The target is the DUF1499 domain-containing protein of Oleidesulfovibrio alaskensis.

Target sequence: MATLPAGGNCTSVKGGLMVSPRRILTFILLMAAATACSAAPPQESSMLPQCPDRPNCVSSLQQGTSHAVPPMALHGTTEAAMETAEQILRQMGAASVSKTENGIHAVFRSRIFGFKDDMHIVADSSQGLLHIRSASRTGYYDFGVNRRRALDFAARYADATRRP

Starting nanobody, numbered sequentially along the chain: QVQLQESGGGLVQAGGSLRLSCAASGRTSSITNMGWFRQAPGKEREFVAAVDLILDKTYNADSVKGRFTISRDNAKNTVSLQMNSLKPEDTAVYYCAAIVYDPRTKEFTAYWGQGTQVTVSS

A model of the two together, with the target as the first chain:
């Protein structure tokens, strides 16, 4: 397990391994690297895949890039957060919602181009955060749809978890 | 509620230039984006260029970057696509699109023109 880098932005070294160009680690002994492959951790963050170099993808795990959106504060248990997220995603008109223990995936249909857009939300309970990725499956420019949808989710989640 | 009229297509030799224009009419005050897509025979429609009318920012597909420039006219209801250094692979029907976003419903609506043919001969 890669301890989150101090500060929580560099997905580092994980396992010894992270934010900068990674290909440097060429190692035959890497068949030891086979162990690194058993989870999907070191080549990119294991929580969410990186956005491709297209403006139709946003992610809270890519701070400092044009893809960035803020993560959300996790309120309550992971289980409660996933139930709240499911309700919000259905209210937002997701065509499908699929939940796991610490994550949720929704598909939205874009009427603009007929694209399907994927939204993934995962809990990082060790840091008290929810991370989000929203991306179109195809195409290049999404007219800001994925960013607006991610921010709309975040606003609804904040409202649903606010205490007086 | 938004109608779009393209103009400026035609036949041109490789290396030449064309300028497409798209005029919007109807309920144009709610348009947030305008842009161009193209579709060659047997291929899917692909993005070419767009302008975000709120942020005044433009976007170009990699295949046309440096050769095509999208701009809007002073009236803001018209966008133009200047196409320079045209290649045979730019041959397609070019469609104008206008995007309306309603922040209350969080819905996007796209309106399309009828298309204008651009043919680039070698």
């Amino acid at each position: 397990m890669a301890t989150l880098p101090a500060g929580g932005n560099c997905t580092s070294v994980k396992g010894g391994l992270m934010v900068s160009p990674r290909r440097i680690l060429t190692f035959i002994l890497l068949m030891a690297a086979a162990t690194a492959c058993s989870a999907a951790p070191p080549q990119e963050s294991s929580m969410l895949p990186q956005c491709p170099d297209r403006p139709n993808c946003v992610s809270s795990l890519q701070q400092g890039t044009s893809h960035a959106v803020p993560p959300m504060a996790l309120h309550g248990t992971t289980e409660a957060a996933m139930e709240t997220a499911e309700q919000i995603l259905r209210q937002m008109g997701a065509a499908s919602v699929s939940k796991t223990e610490n994550g949720i995936h929704a598909v939205f249909r874009s009427r603009i181009f007929g694209f399907k857009d994927d939204m993934h939300i995962v809990a990082d309970s060790s840091q008290g955060l929810l991370h989000i990725r929203s991306a179109s499956r195809t195409g290049y420019y999404d007219f800001g749809v994925n960013r607006r949808r991610a921010l709309d989710f975040a606003a609804r989640y904040a409202d649903a978890t606010r205490r007086p | 509620q938004v109608q779009l009229q393209e103009s400026g297509g035609g036949l041109v030799q490789a290396g030449g230039s064309l300028r497409l224009s798209c005029a919007a009419s109807g309920r144009t005050s709610s348009i947030t984006n305008m842009g161009w897509f193209r579709q060659a025979p047997g291929k899917e429609r692909e993005f070419v260029a767009a302008v975000d009318l709120i942020l005044d920012k433009t976007y170009n597909a990699d295949s046309v970057k440096g050769r095509f420039t999208i701009s809007r006219d002073n009236a803001k209801n018209t966008v133009s696509l200047q196409m320079n250094s045209l290649k045979p692979e730019d041959t397609a029907v070019y469609y104008c699109a206008a995007i309306v976003y309603d922040p209350r419903t969080k819905e996007f609506t796209a309106y399309w023109g009828q298309g204008t043919q651009v043919t680039v001969s070698s």

All structures and binding effects described here come from computation rather than measurement.

The Ile99Phe mutant should bind the target about as well as the starting nanobody does. In the binder's CDR3, Ile99 rests on target Phe143, and the larger phenylalanine also reaches Ile112 and Val145. The broader hydrophobic contact brings no evident advantage, and isoleucine stays.

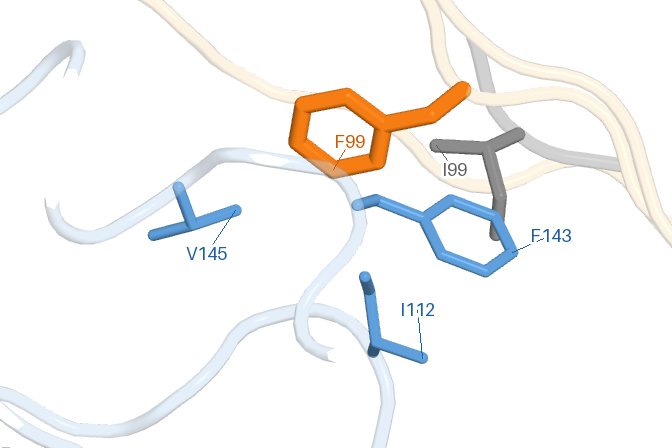
Ile99Phe beside target Ile112, Phe143 and Val145, with the old side chain gray, the new one orange and target residues blue. In every panel, a dashed line is a polar contact in that particular model; the description keeps to bonds found in a majority of the models.

The Phe108Tyr mutant and the parent sequence are predicted to bind about equally. This CDR3 ring lies against target Val145 and Arg148. Tyrosine keeps both, adds Ile112 and hydrogen-bonds to Arg148, while binder Glu107 gains a salt bridge to target Arg111. These additions yield no net benefit, and the mutation is dropped.

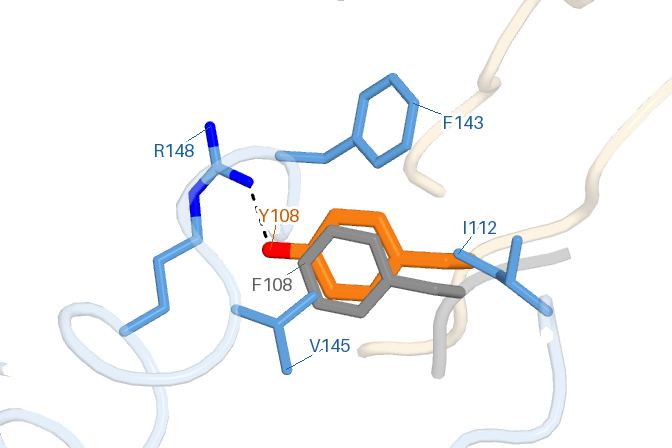
Phe108Tyr with target Ile112, Phe143, Val145 and Arg148.

With Phe108Ala, the binder is expected to bind about as tightly as before. Removing the ring gives up target Val145 and Arg148, but the binder shifts and alanine meets Ile112, which may compensate. Phenylalanine remains, though it appears dispensable at this stage.

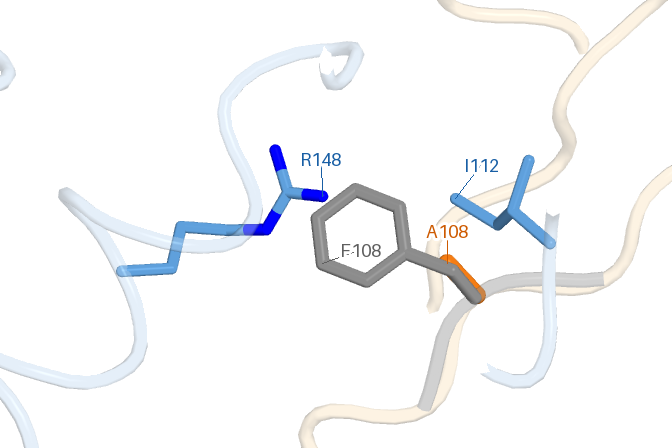
Phe108Ala near target Ile112 and Arg148, with the old binder laid onto the new pose.

Relative to the parent sequence, Tyr59Gly makes the nanobody a poorer predicted binder. Tyr59, in CDR2, lies against target Tyr141, and with glycine there the complex cannot be modelled with confidence. The aromatic contact may help seat this version of the binder, and tyrosine is retained.

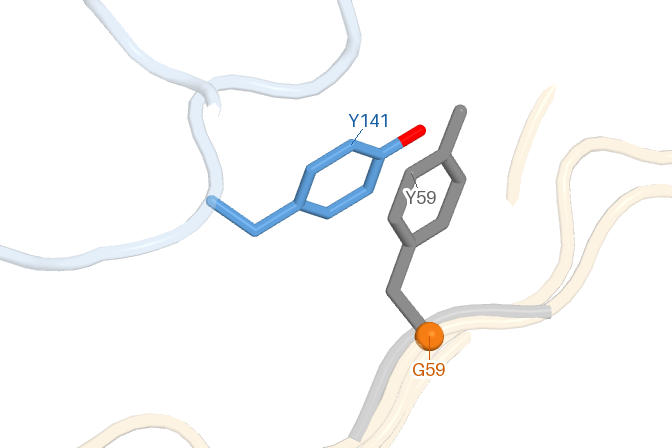
Tyr59Gly and target Tyr141, with the mutant laid onto the earlier design's pose.

After Lys106Thr, the binder shows a computed gain in affinity. The CDR3 lysine lies against target Asp152, whereas threonine only grazes Met92, Asp152 and Arg156. Binder Tyr101 now forms a hydrogen bond to Asp152, so the shorter side chain may help by leaving that carboxylate accessible. This mutant becomes the parent sequence.

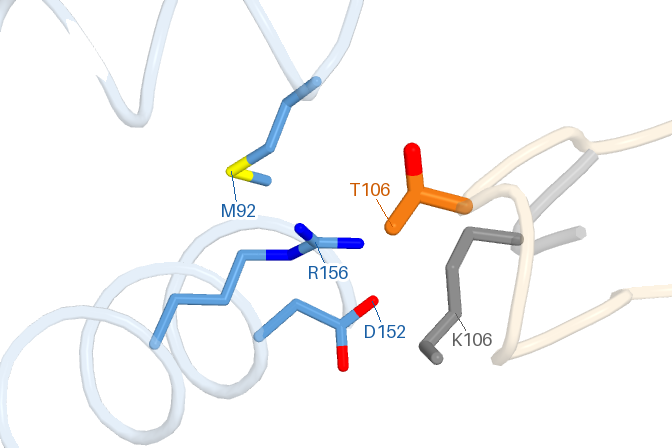
Lys106Thr among target Met92, Asp152 and Arg156.

Under Ile54Leu, the modelled interaction with the target is essentially unaffected. Either isomer at this CDR2 position only brushes target Arg148. Neighbouring binder Leu55 picks up a contact with target Arg147, without apparent benefit, and Ile54 stays.

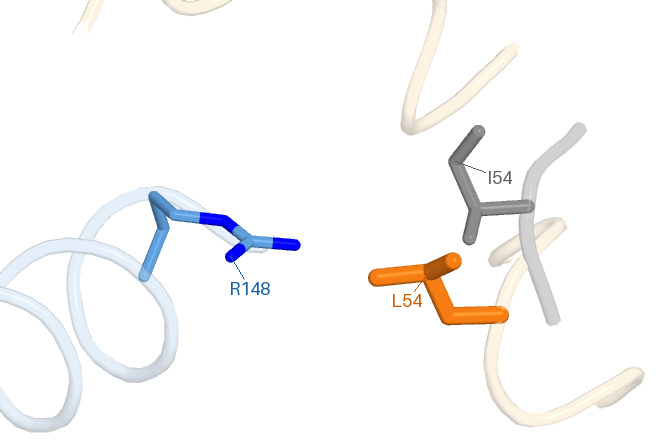
Ile54Leu next to target Arg148.

The Lys57Tyr mutant should bind the target more avidly than the parent sequence. The CDR2 lysine has no persistent partner. In a shifted pose, both tyrosine and binder Leu55 settle against target Arg147. An aromatic ring suits the flat, cationic end of an arginine, and removing a positive charge nearby may also help. Tyr57 joins Thr106 in the parent sequence.

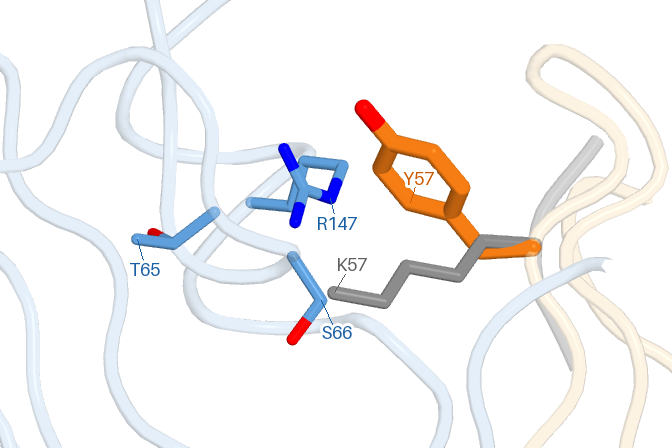
Lys57Tyr with target Thr65, Ser66 and Arg147, the old binder laid onto the new pose.

Set against this parent sequence, the Tyr57Arg mutant is predicted to bind more weakly. A positive charge replaces the ring beside target Arg147, the binder moves, and its Tyr101 loses packing against target Asp152. Repulsion is a likely cause, consistent with tyrosine also outperforming lysine. Tyr57 is kept.

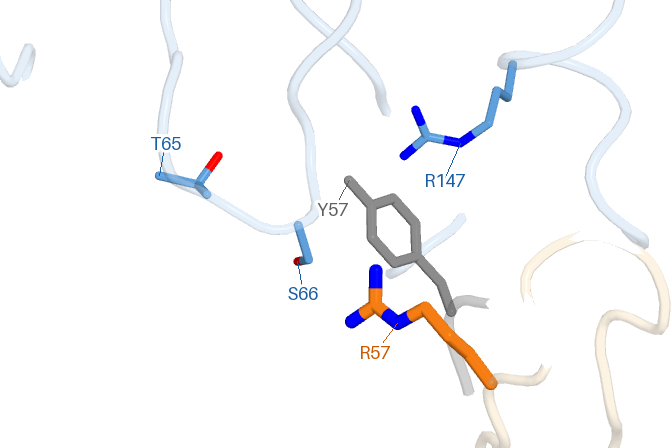
Tyr57Arg with target Thr65, Ser66 and Arg147.

With Ile99Val, the binder is expected to bind more tightly. By now Ile99 touches both target Ile112 and Phe143, and valine preserves these contacts in a shifted pose. Trimming one carbon may let the surfaces settle together, although the contacts alone do not explain the gain. Val99 enters the parent sequence.

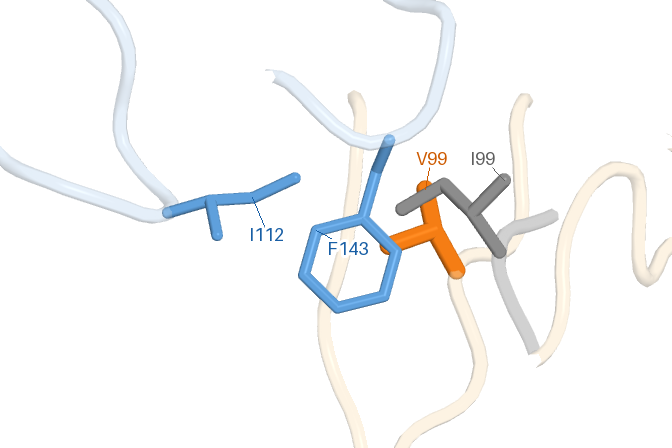
Ile99Val against target Ile112 and Phe143.

Pro103Ala leaves the nanobody a roughly equivalent binder in the prediction. This CDR3 residue hydrogen-bonds to target Arg156 through its backbone, which alanine does equally well. The pose shifts and the salt bridge from binder Glu107 to target Arg111 disappears, at little apparent cost. Proline stays.

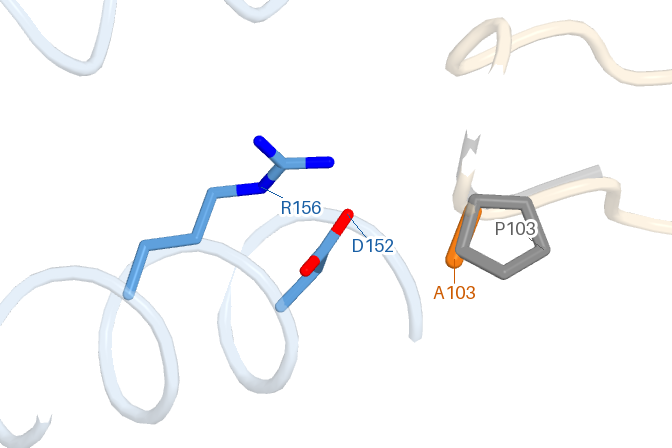
Pro103Ala near target Asp152 and Arg156.

After Ala98Phe, the binder shows a predicted loss in affinity relative to the parent sequence. Ala98, at the base of CDR3, makes no lasting target contact, and phenylalanine merely skims target Phe143 as the pose changes. The added bulk may disturb the seating of the loop while gaining little surface. Alanine is retained.

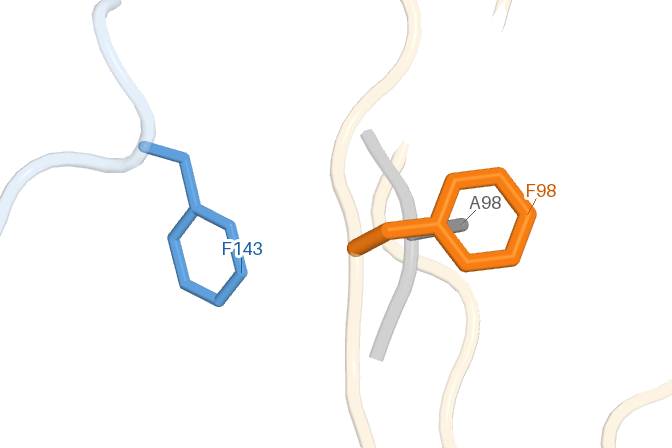
Ala98Phe beside target Phe143.

Under Tyr101Phe, the modelled interaction is strongly disfavoured. Tyr101, in CDR3, lies against target Arg148 and Asp152 and hydrogen-bonds to the latter. Without the hydroxyl, the bond is lost, the binder shifts, and the ring keeps only its contact with Asp152. So large a penalty for one oxygen suggests that this bond anchors the loop. Tyrosine stays.

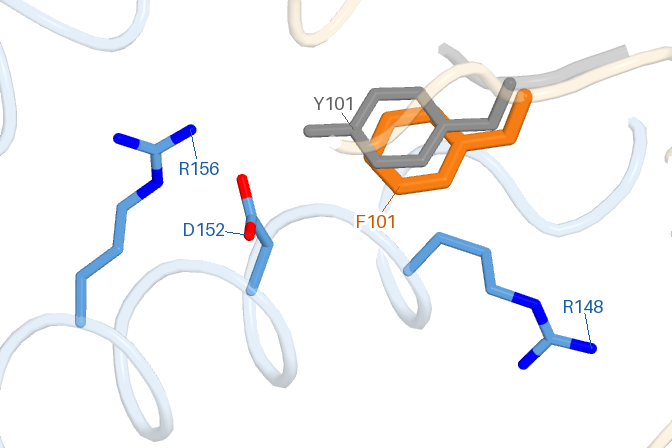
Tyr101Phe with target Arg148, Asp152 and Arg156.

The Phe108Tyr mutant, made this time on the current parent sequence, should bind far less avidly than that parent. Either ring contacts target Ile112, Val145 and Arg148, but the pose moves. In CDR1, Thr32 gains packing on target Arg148, and Asn33 gains hydrogen bonds to Arg148 and the Phe143 backbone. Meanwhile, binder Tyr101 loses its packing on Asp152, Pro103 its bond to Arg156, and Thr106 its packing on Met92. A hydroxyl tolerated earlier now seems to dislodge CDR3 contacts that the starting design lacked. Phe108 is kept.

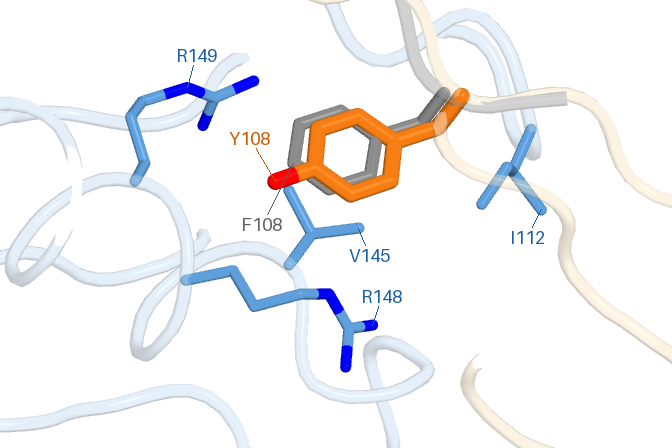
Phe108Tyr with target Ile112, Val145, Arg148 and Arg149.

Compared with the parent sequence, the Thr106Arg mutant is predicted to bind much more weakly. Threonine now nestles against target Met92 and hydrogen-bonds to its backbone. Arginine trades these contacts for a salt bridge to Asp152, in a different pose that also presses it against the like-charged Arg156. As with the original lysine, a long cation seems to fit this site less well than a short polar group. Thr106 remains.

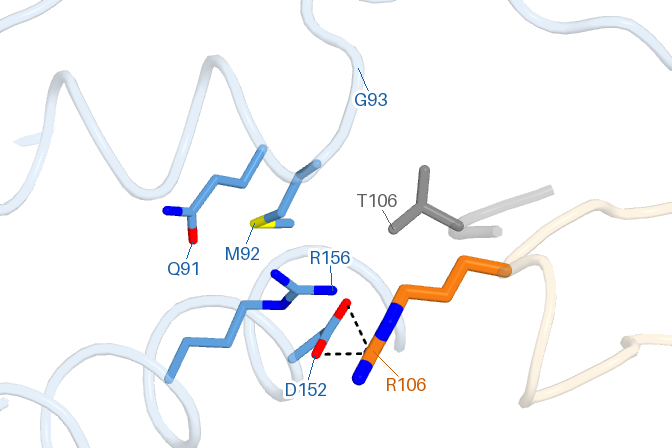
Thr106Arg among target Gln91, Met92, Gly93, Asp152 and Arg156.

With Tyr59Gly, revisited on the current parent sequence, the binder is expected to bind about as tightly as before. Contacts with target Pro55 and Tyr141 vanish, as does the hydrogen bond from binder Asn33 to Tyr141. In the shifted pose, binder Thr32 meets Arg148 and framework Trp112 meets Phe143. These contacts, or the mutations acquired since, may cushion a loss that the starting design tolerated poorly. The mutation is not adopted.

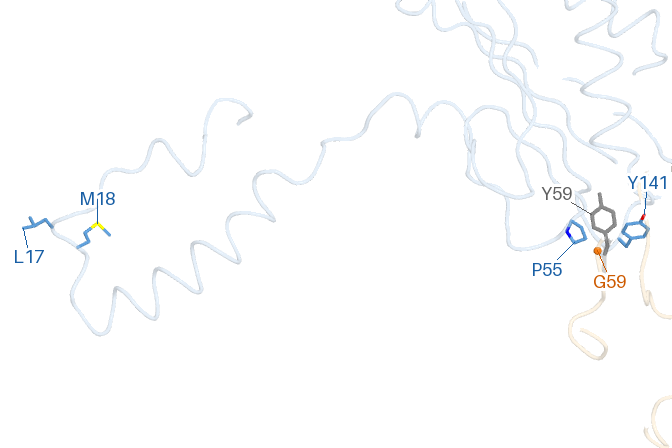
Tyr59Gly with target Leu17, Met18, Pro55 and Tyr141.

The best design overall is Lys57Tyr+Ile99Val+Lys106Thr. It is predicted to bind far better than the starting nanobody, and its interface is modelled with confidence.

Final sequence: QVQLQESGGGLVQAGGSLRLSCAASGRTSSITNMGWFRQAPGKEREFVAAVDLILDYTYNADSVKGRFTISRDNAKNTVSLQMNSLKPEDTAVYYCAAVVYDPRTTEFTAYWGQGTQVTVSS

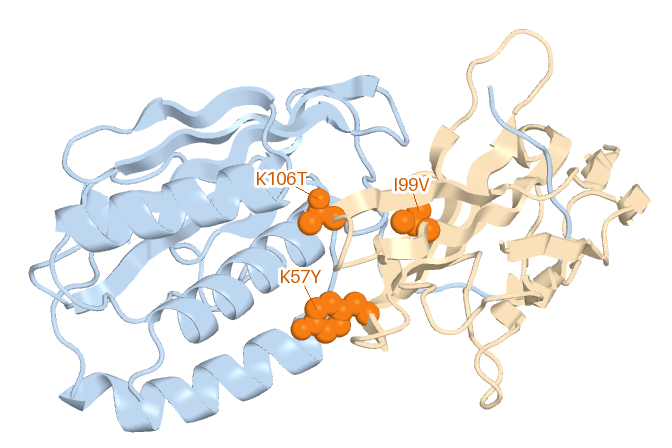
The final complex, with the target pale blue, the binder pale orange and side chains that differ from the start as orange spheres.

The predictions favour a binder that covers the target's exposed hydrophobic residues. Binder Phe47, Ala50, Tyr59 and Asn33 surround target Tyr141, while Asn33, Phe37, Ala97 and Val99 meet Phe143. Val99, Phe108 and Ala110 cover target Ile112. Of these binder positions, 99 is best served by a compact hydrophobic side chain and 108, once the other CDR3 contacts form, by phenylalanine rather than tyrosine. The ring at 59 matters less in the final design than at the start.

Along the target's charged helix, the predictions favour tyrosine at binder position 101, donating a hydrogen bond to Asp152, and short, polar threonine at 106, beside Met92. The backbone at 103 engages target Arg156, and binder Asp52 pairs with Arg148. Tyrosine is preferred at 57, near target Arg147, although in the final model it is Leu55 that holds that contact. The features to avoid are long positive side chains at binder positions 57 and 106, bulk at 98, and loss of the hydroxyl at 101.